# Side-chain swaps in an antibody Fv against a DUF551 domain-containing protein

Target, a DUF551 domain-containing protein from Alphaproteobacteria: MWQRASTAPFDRDLELAVIDADGEHALVFPCRHILNGWMNAMTRERLDVQPTHWRPWDERHQPLG

Starting Fv, numbered sequentially along each chain: VH: QVQLVQSGAEVKKPGSSVKVSCKASGYTFKLYIISWVRQAPGQGLEYLGYIIPLVSQANYNDKFKGRVTITADKSTSTAYMELSSLRSEDTAVYYCARNRLSSFSNGLDVWGQGTMVTVSS VL: DVVMTQSPLSLPVTLGQPASISCRSSQSLVDSRGNTYLYWFQQRPGQSPRRLIYKASTRSSGVPDRFSGSGSGTDFTLKISRVEAEDVGVYYCMQDLRSPATFGQGTKLEIK

Backbone model:
């Protein structure tokens, strides 16, 4: 289900995660692959994170409570 | 290991403001959400809001909108909650707690020790 | 806001006997993908709350297996199979599917 960040496409909204020894830390907003980095698709701000994995953004995502 | 350590107790007058700090250690701060919850003496728990430090995005319980400000400093791994226009009803223990940044919330898995804020004339 | 209603509010229990705490929400706590946003916390006297259960039935690390959570939709239960002296305290359910997150009123568990 999760794919390695190195395979992330540039043409769609992504769910990004950092998967480490503490588990899966998934970003709660749609993201984009950009030249030399990653961007919050909603705000268009560059993200200060090194994701390890991606998958297609699911439009059914719930906002944080 | 994983810890949230809060600032010390405060005594405040009505109409003033208080700012409580929450210093995180033992984990990657920016990959977690910090939430704030309070508990008036002898009462239950009440949610104030949260911050996502990675993007500096806060969300607030509308009951406190306009009076509460939640911020974070990634360089010091510290979150802050400021409550303004204090009233006697705001007397409570204030807790920070973390939630993993995840597609589906896992709830508040680590809590600070609490900060007593007393508002009296 | 989603109202979380606990019963009983006061629960005196004999050591070694089972205990059961109910939590009912005013709205379903299941999202469109089937995830459940119900949690149980324990607050021992003079201490911060501690998460016992998340996702309605998943025990947190370090929580004894005498604690179990069950339920779905709007009706949830926390069970303690054999109450021990260290279980004294107040138990809260919480939801965070709908903003703001809300807690039940608390159930005070005491040894009689």
């Amino acid at each position: 289900m999760w794919q390695r960040a190195s395979t992330a496409p540039f043409d769609r909204d992504l769910e990004l995660a950092v998967i480490d020894a503490d588990g899966e830390h998934a970003l709660v907003f749609p993201c984009r692959h950009i030249l030399n980095g990653w961007m919050n698709a909603m705000t268009r701000e560059r993200l200060d994170v090194q994701p390890t994995h991606w998958r297609p953004w699911d439009e059914r995502h719930q906002p944080l409570g | 290991q994983v810890q949230l350590v809060q600032s010390g107790a405060e005594v405040k007058k009505p109409g003033s403001s208080v700012k409580v700090s929450c210093k995180a250690s033992g984990y990657t701060f920016k990959l977690y959400i910090i939430s704030w919850v309070r508990q008036a003496p002898g009462q239950g728990l009440e949610y104030l809001g949260y911050i996502i430090p990675l993007v500096s995005q806060a969300n607030y319980n509308d009951k406190f909108k306009g009076r509460v400000t939640i911020t974070a400093d990634k360089s010091t791994s510290t979150a802050y909650m400021e409550l303004s226009s204090l009233r006697s009803e705001d007397t409570a223990v204030y807790y920070c707690a973390r939630n993993r940044l995840s597609s589906f919330s896992n709830g508040l898995d680590v809590w600070g020790q609490g900060t007593m804020v007393t508002v009296s004339s | 806001d989603v109202v979380m209603t606990q019963s009983p509010l006061s629960l005196p229990v004999t050591l070694g006997q089972p205990a059961s705490i109910s939590c009912r929400s005013s709205q379903s706590l299941v999202d469109s993908r089937g995830n459940t946003y119900l949690y149980w916390f324990q607050q021992r006297p003079g201490q911060s709350p501690r998460r016992l259960i998340y996702k309605a039935s998943t025990r947190s690390s370090g929580v004894p297996d005498r604690f179990s959570g069950s339920g779905s939709g709007t009706d949830f239960t926390l069970k303690i199979s054999r109450v021990e002296a260290e279980d004294v305290g107040v138990y809260y359910c919480m939801q965070d599917l709908r903003s703001p997150a809300t807690f039940g009123q608390g159930t005070k568990l005491e040894i009689k």

All structures and binding effects described here were predicted by a model, and experiments might show otherwise.

## Step 1: heavy-chain R100→P and L101→V, light-chain L97→Y

In CDR-H3, heavy-chain R100 hydrogen-bonded to the target's E24 backbone and rested against H25, while heavy-chain L101 paired backbones with target A26 and contacted L27 and V28. Light-chain L97 in CDR-L3 lay against target Q62. The triple swap ranked far lower than the starting design. No reliable complex emerged, leaving the cause open, although proline may have distorted the loop.

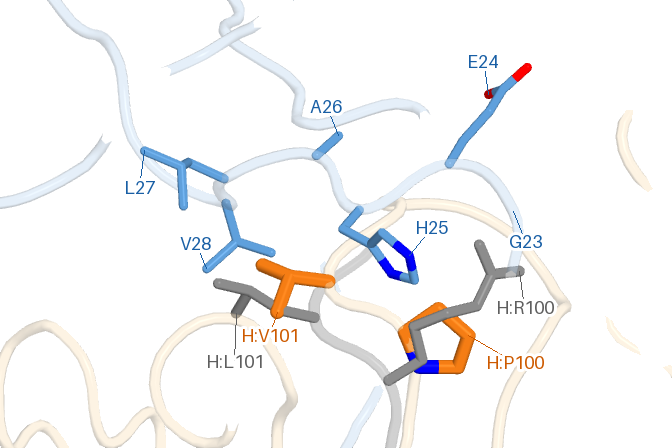
Heavy-chain R100→P and L101→V, with old side chains in gray, new ones in orange and target residues G23 to V28 in blue. These views use one predicted model apiece and draw its polar contacts as dashes; the text counts only contacts that most of the models share.

## Step 2: heavy-chain Y50→R

Heavy-chain Y50 in CDR-H2 leaned on target L64. Arginine was predicted to weaken binding. It still reached L64, but heavy-chain I33 lost that contact and light-chain L97 left target Q62. A flexible, charged side chain probably suited the leucine's surroundings less well than an aromatic ring.

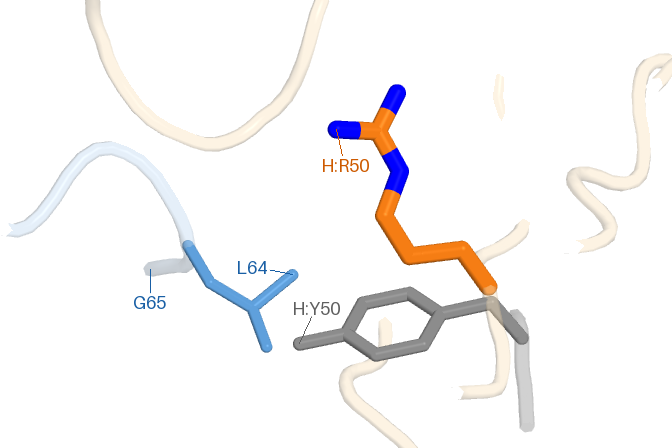
Heavy-chain Y50→R beside target L64 and G65.

## Step 3: heavy-chain L101→M

This swap replaced the CDR-H3 leucine that bonded to the target's A26 backbone and covered L27 and V28. Methionine was strongly favored by the calculation, and the variant became the working design. Its contacts were the same, so they did not explain the gain. The unbranched side chain may have fitted the hydrophobic surface with less strain.

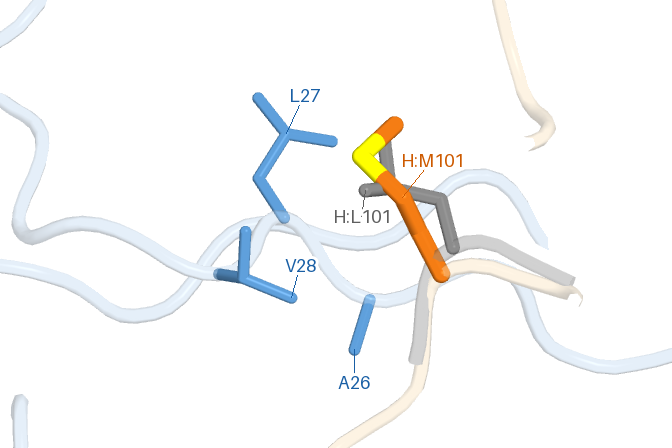
Heavy-chain L101→M with target A26, L27 and V28.

## Step 4: light-chain D96→Q, S99→I and A101→G

All three CDR-L3 residues lay near the target's last residue, G65: light-chain D96 formed a backbone hydrogen bond with it, S99 sat against it and A101 grazed it. The variant ranked far below the working design.

Light-chain Q96 met target L64 and I99 stayed on target G65, while the new glycine made no lasting contact. Heavy-chain F104 also reached target L64, but heavy-chain M101 lost its bond to target A26, and heavy-chain S103 its bonds to target E15 and R55. The cost may thus have arisen in neighboring CDR-H3.

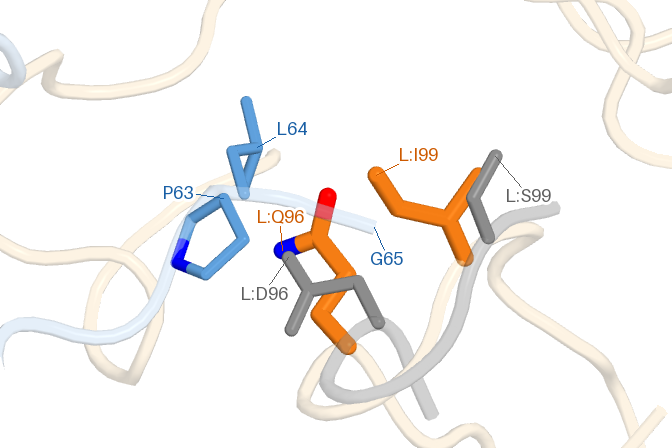
Light-chain D96→Q and S99→I near target P63, L64 and G65.

## Step 5: heavy-chain R100→V

In the working design, heavy-chain R100 hydrogen-bonded to the target's D22 backbone and lay along H25. Valine was predicted to weaken binding greatly. It held no consistent target contact, presumably because it was too short and lacked a side-chain hydrogen-bond donor.

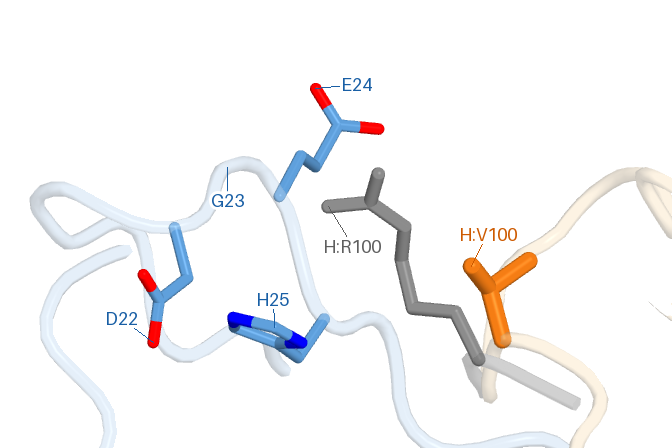
Heavy-chain R100→V with target residues D22 to H25.

## Step 6: light-chain D96→Y, R98→Y and S99→Y

Light-chain D96 and S99 engaged target G65, and light-chain R98 brushed target Q62 and G65. The calculation disfavored the three tyrosines.

Light-chain Y96 bonded to the target's L64 backbone and contacted L64 and G65, but light-chain Y98 found no stable partner and Y99 only skimmed target L64. In CDR-L1, light-chain R33 traded contact with target R60 for a salt bridge to D58, while heavy-chain Y50 lost a hydrogen bond to target L64. The rings seemed to displace interactions as well as add them.

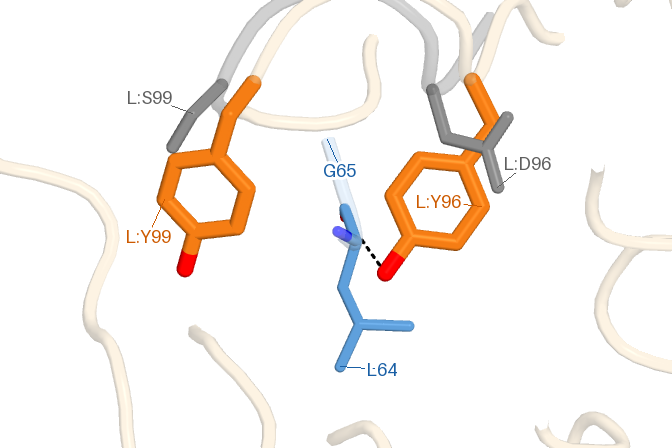
Light-chain D96→Y and S99→Y beside target L64 and G65.

## Step 7: light-chain D96→H

Light-chain D96, whose backbone bonded to target G65, was swapped alone. The result ranked far lower. Histidine made no persistent target contact, and heavy-chain S103 lost its bonds to target E15 and R55. Light-chain R33 left target R60 and approached the similarly charged R55. New contacts from heavy-chain S102 and F104 to target A26 and L64, respectively, apparently could not compensate in this setting.

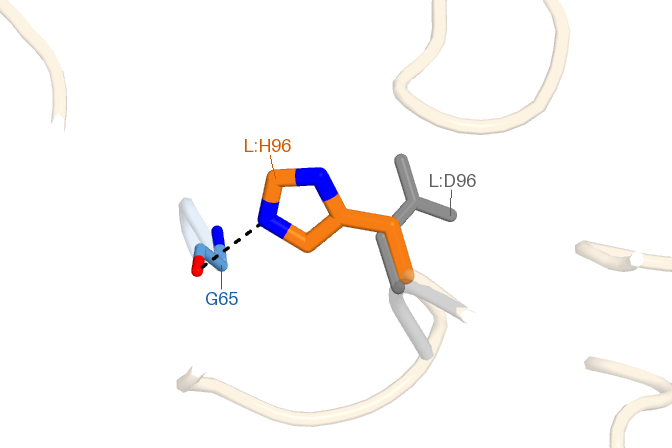
Light-chain D96→H with target G65.

## Step 8: heavy-chain I33→G and R100→S, light-chain A101→G

Heavy-chain I33 in CDR-H1 contacted target L64, heavy-chain R100 held target D22 and H25, and light-chain A101 just reached target G65. Shrinking all three was strongly disfavored. The model could not place this Fv with confidence. Lost packing and looser loops were plausible causes, but no single swap could be blamed.

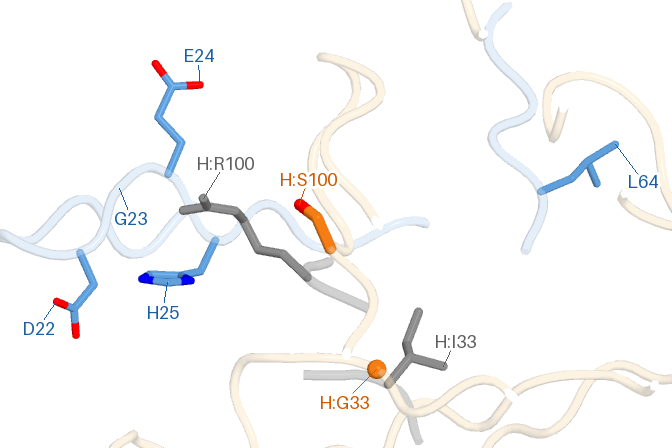
Heavy-chain I33→G and R100→S with target residues D22 to H25 and L64.

## Step 9: heavy-chain I33→W

Tryptophan replaced heavy-chain I33, which sat against target L64. Predicted binding weakened sharply. With no dependable structure, the reason was uncertain, though the large indole may have crowded the space beside the target leucine.

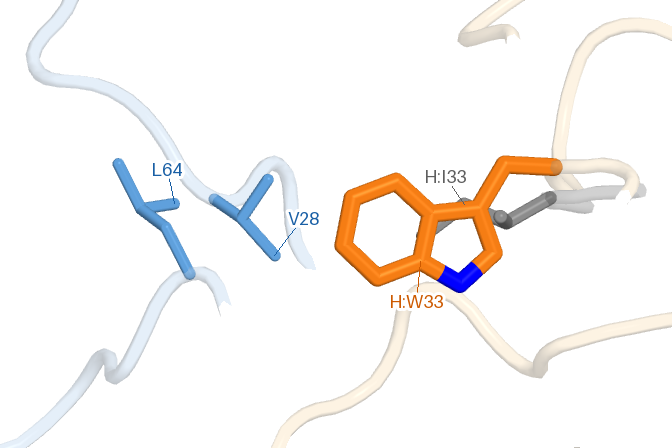
Heavy-chain I33→W near target V28 and L64.

## Step 10: heavy-chain Y50→Q, light-chain D31→S and S99→K

Heavy-chain Y50 rested on target L64 and bonded to its backbone. Light-chain D31 in CDR-L1 grazed target Q62, and light-chain S99 contacted target G65. This combination ranked far lower.

Heavy-chain Q50 and light-chain K99 only brushed target G65, and light-chain S31 had no regular partner. Heavy-chain S103 gained a bond to target E24, but light-chain R33 left target R60. A looser hold on the target's C-terminal tail probably contributed.

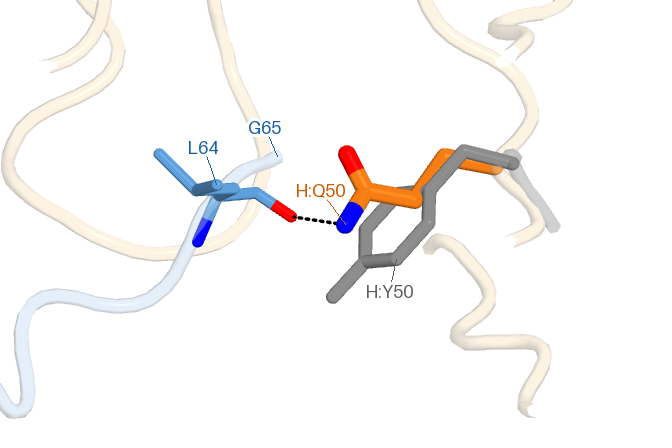
Heavy-chain Y50→Q beside target L64 and G65.

## Step 11: heavy-chain Y50→F, light-chain S32→K and S99→T

Heavy-chain Y50 and light-chain S99 engaged target L64 and G65 as before, while light-chain S32 in CDR-L1 lightly touched target R60. The calculation strongly disfavored these swaps.

Heavy-chain F50 stayed against target L64 but lacked the hydrogen bond. Light-chain T99 lost steady contact, and light-chain K32 skimmed target R60 and Q62. The missing hydroxyl, the lost contact or the added positive charge near an arginine could each have mattered.

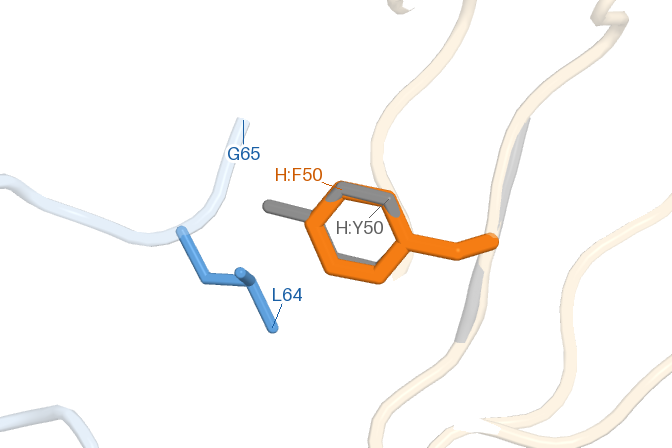
Heavy-chain Y50→F with target L64 and G65.

## Step 12: heavy-chain M101→D

Heavy-chain M101 paired backbones with target A26 and covered L27 and V28. Aspartate ranked far lower and yielded no trustworthy complex. A short, charged side chain would be expected to give up hydrophobic packing and be costly to bury there.

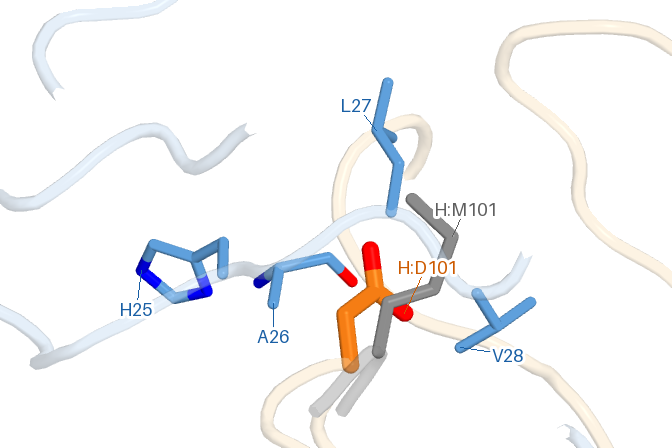
Heavy-chain M101→D with target residues H25 to V28.

## Step 13: heavy-chain F104→D and L108→I, light-chain D96→H

Heavy-chain F104 and L108 in CDR-H3 had no stable target contacts, whereas light-chain D96 bonded to the target's G65 backbone. Together the swaps were predicted to strengthen binding greatly, and all three entered the working design.

Light-chain H96 and heavy-chain N106 now pressed against target L64, and heavy-chain S103 bonded to target E24 through both backbone and side chain. Heavy-chain I108 stayed off the target, and heavy-chain D104 sat near the like charge of target E24. Heavy-chain Y50, S102 and S103 lost their bonds to target L64, A26 and E15, respectively. Because the histidine alone had ranked far lower, one or both heavy-chain swaps appeared necessary, perhaps to reshape CDR-H3.

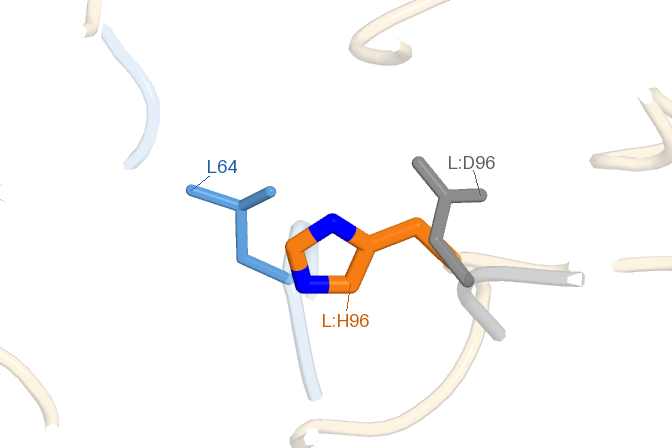
Light-chain D96→H with target L64.

## Step 14: heavy-chain I33→Y, light-chain R98→Q and S99→L

Heavy-chain I33 now only grazed target L64, light-chain R98 brushed target G65, and light-chain S99 bonded to the target's L64 backbone. The variant ranked far below the new working design.

Heavy-chain Y33 contacted target V28 and L64 and bonded to the P63 backbone. Light-chain L99 lay on target L64 without the hydrogen bond, and light-chain Q98 had no lasting partner. Light-chain Y37 reached target G65, light-chain R33 exchanged target H61 for a salt bridge with D58, and heavy-chain N106 left target L64. The added bulk may have pushed the tail into a less favorable position.

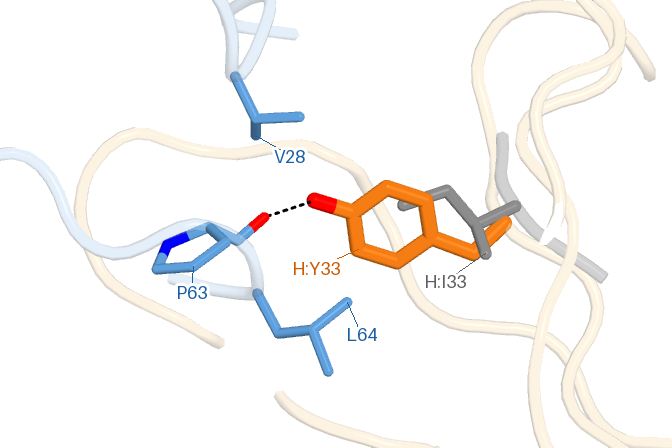
Heavy-chain I33→Y with target V28, P63 and L64.

## Step 15: heavy-chain Y50→R

Heavy-chain Y50 still lay against target L64. Arginine was disfavored in this background too. It bonded to the target's L64 and G65 backbones but gave up the packing, while light-chain S99 and L97 lost their bonds to those same residues. Light-chain R33 lost its bond to target H61 and gained a salt bridge to D58. Arginine seemed to compete for backbone groups that already had partners.

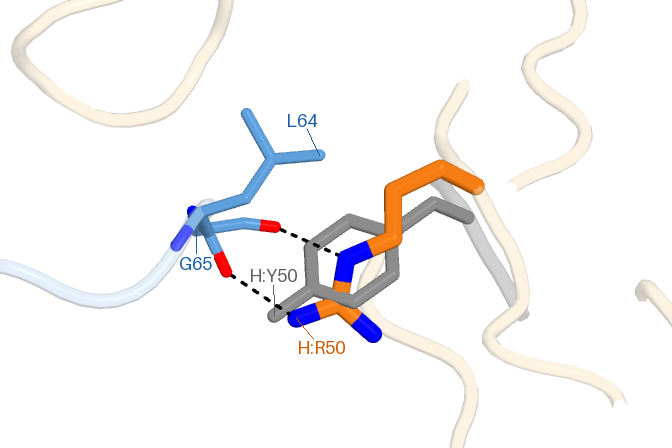
Heavy-chain Y50→R near target L64 and G65.

## Final design: heavy-chain L101→M, F104→D and L108→I, light-chain D96→H

The best design came from step 13 and ranked far higher than the start: VH: QVQLVQSGAEVKKPGSSVKVSCKASGYTFKLYIISWVRQAPGQGLEYLGYIIPLVSQANYNDKFKGRVTITADKSTSTAYMELSSLRSEDTAVYYCARNRMSSDSNGIDVWGQGTMVTVSS VL: DVVMTQSPLSLPVTLGQPASISCRSSQSLVDSRGNTYLYWFQQRPGQSPRRLIYKASTRSSGVPDRFSGSGSGTDFTLKISRVEAEDVGVYYCMQHLRSPATFGQGTKLEIK

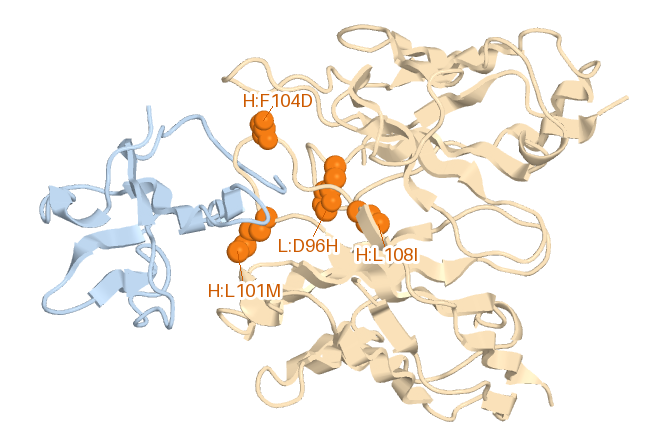
The whole final complex, with the target in pale blue, the Fv in pale orange and side chains that differ from the start as orange spheres.

## What the predictions favored

The predictions favored a hydrophobic residue at heavy-chain 101, covering target L27 and V28 and pairing backbones with A26. Methionine outranked leucine, and aspartate was strongly disfavored. Heavy-chain L31, Y32, L54 and V55 covered target V18, H25, L27, F29 and V49, and heavy-chain K30 formed a salt bridge with target D48, although these positions were never varied.

At the target's tail, the preferred arrangement placed heavy-chain Y50 and N106 and light-chain H96 around L64, with light-chain L97 and S99 bonding to the target backbone. The histidine was favored only alongside heavy-chain D104 and I108. Further polar links joined heavy-chain S103 to target E24, and light-chain R33 to target E15 and H61.

The calculation also favored keeping tyrosine at heavy-chain 50, a medium-sized hydrophobic residue at heavy-chain 33 and arginine at heavy-chain 100, although the last two were not among the final design's firm contacts. Every combination replacing the small, polar light-chain S99 ranked lower, but none isolated it. Bulky or positively charged swaps around the tail were generally disfavored, even when they made new contacts.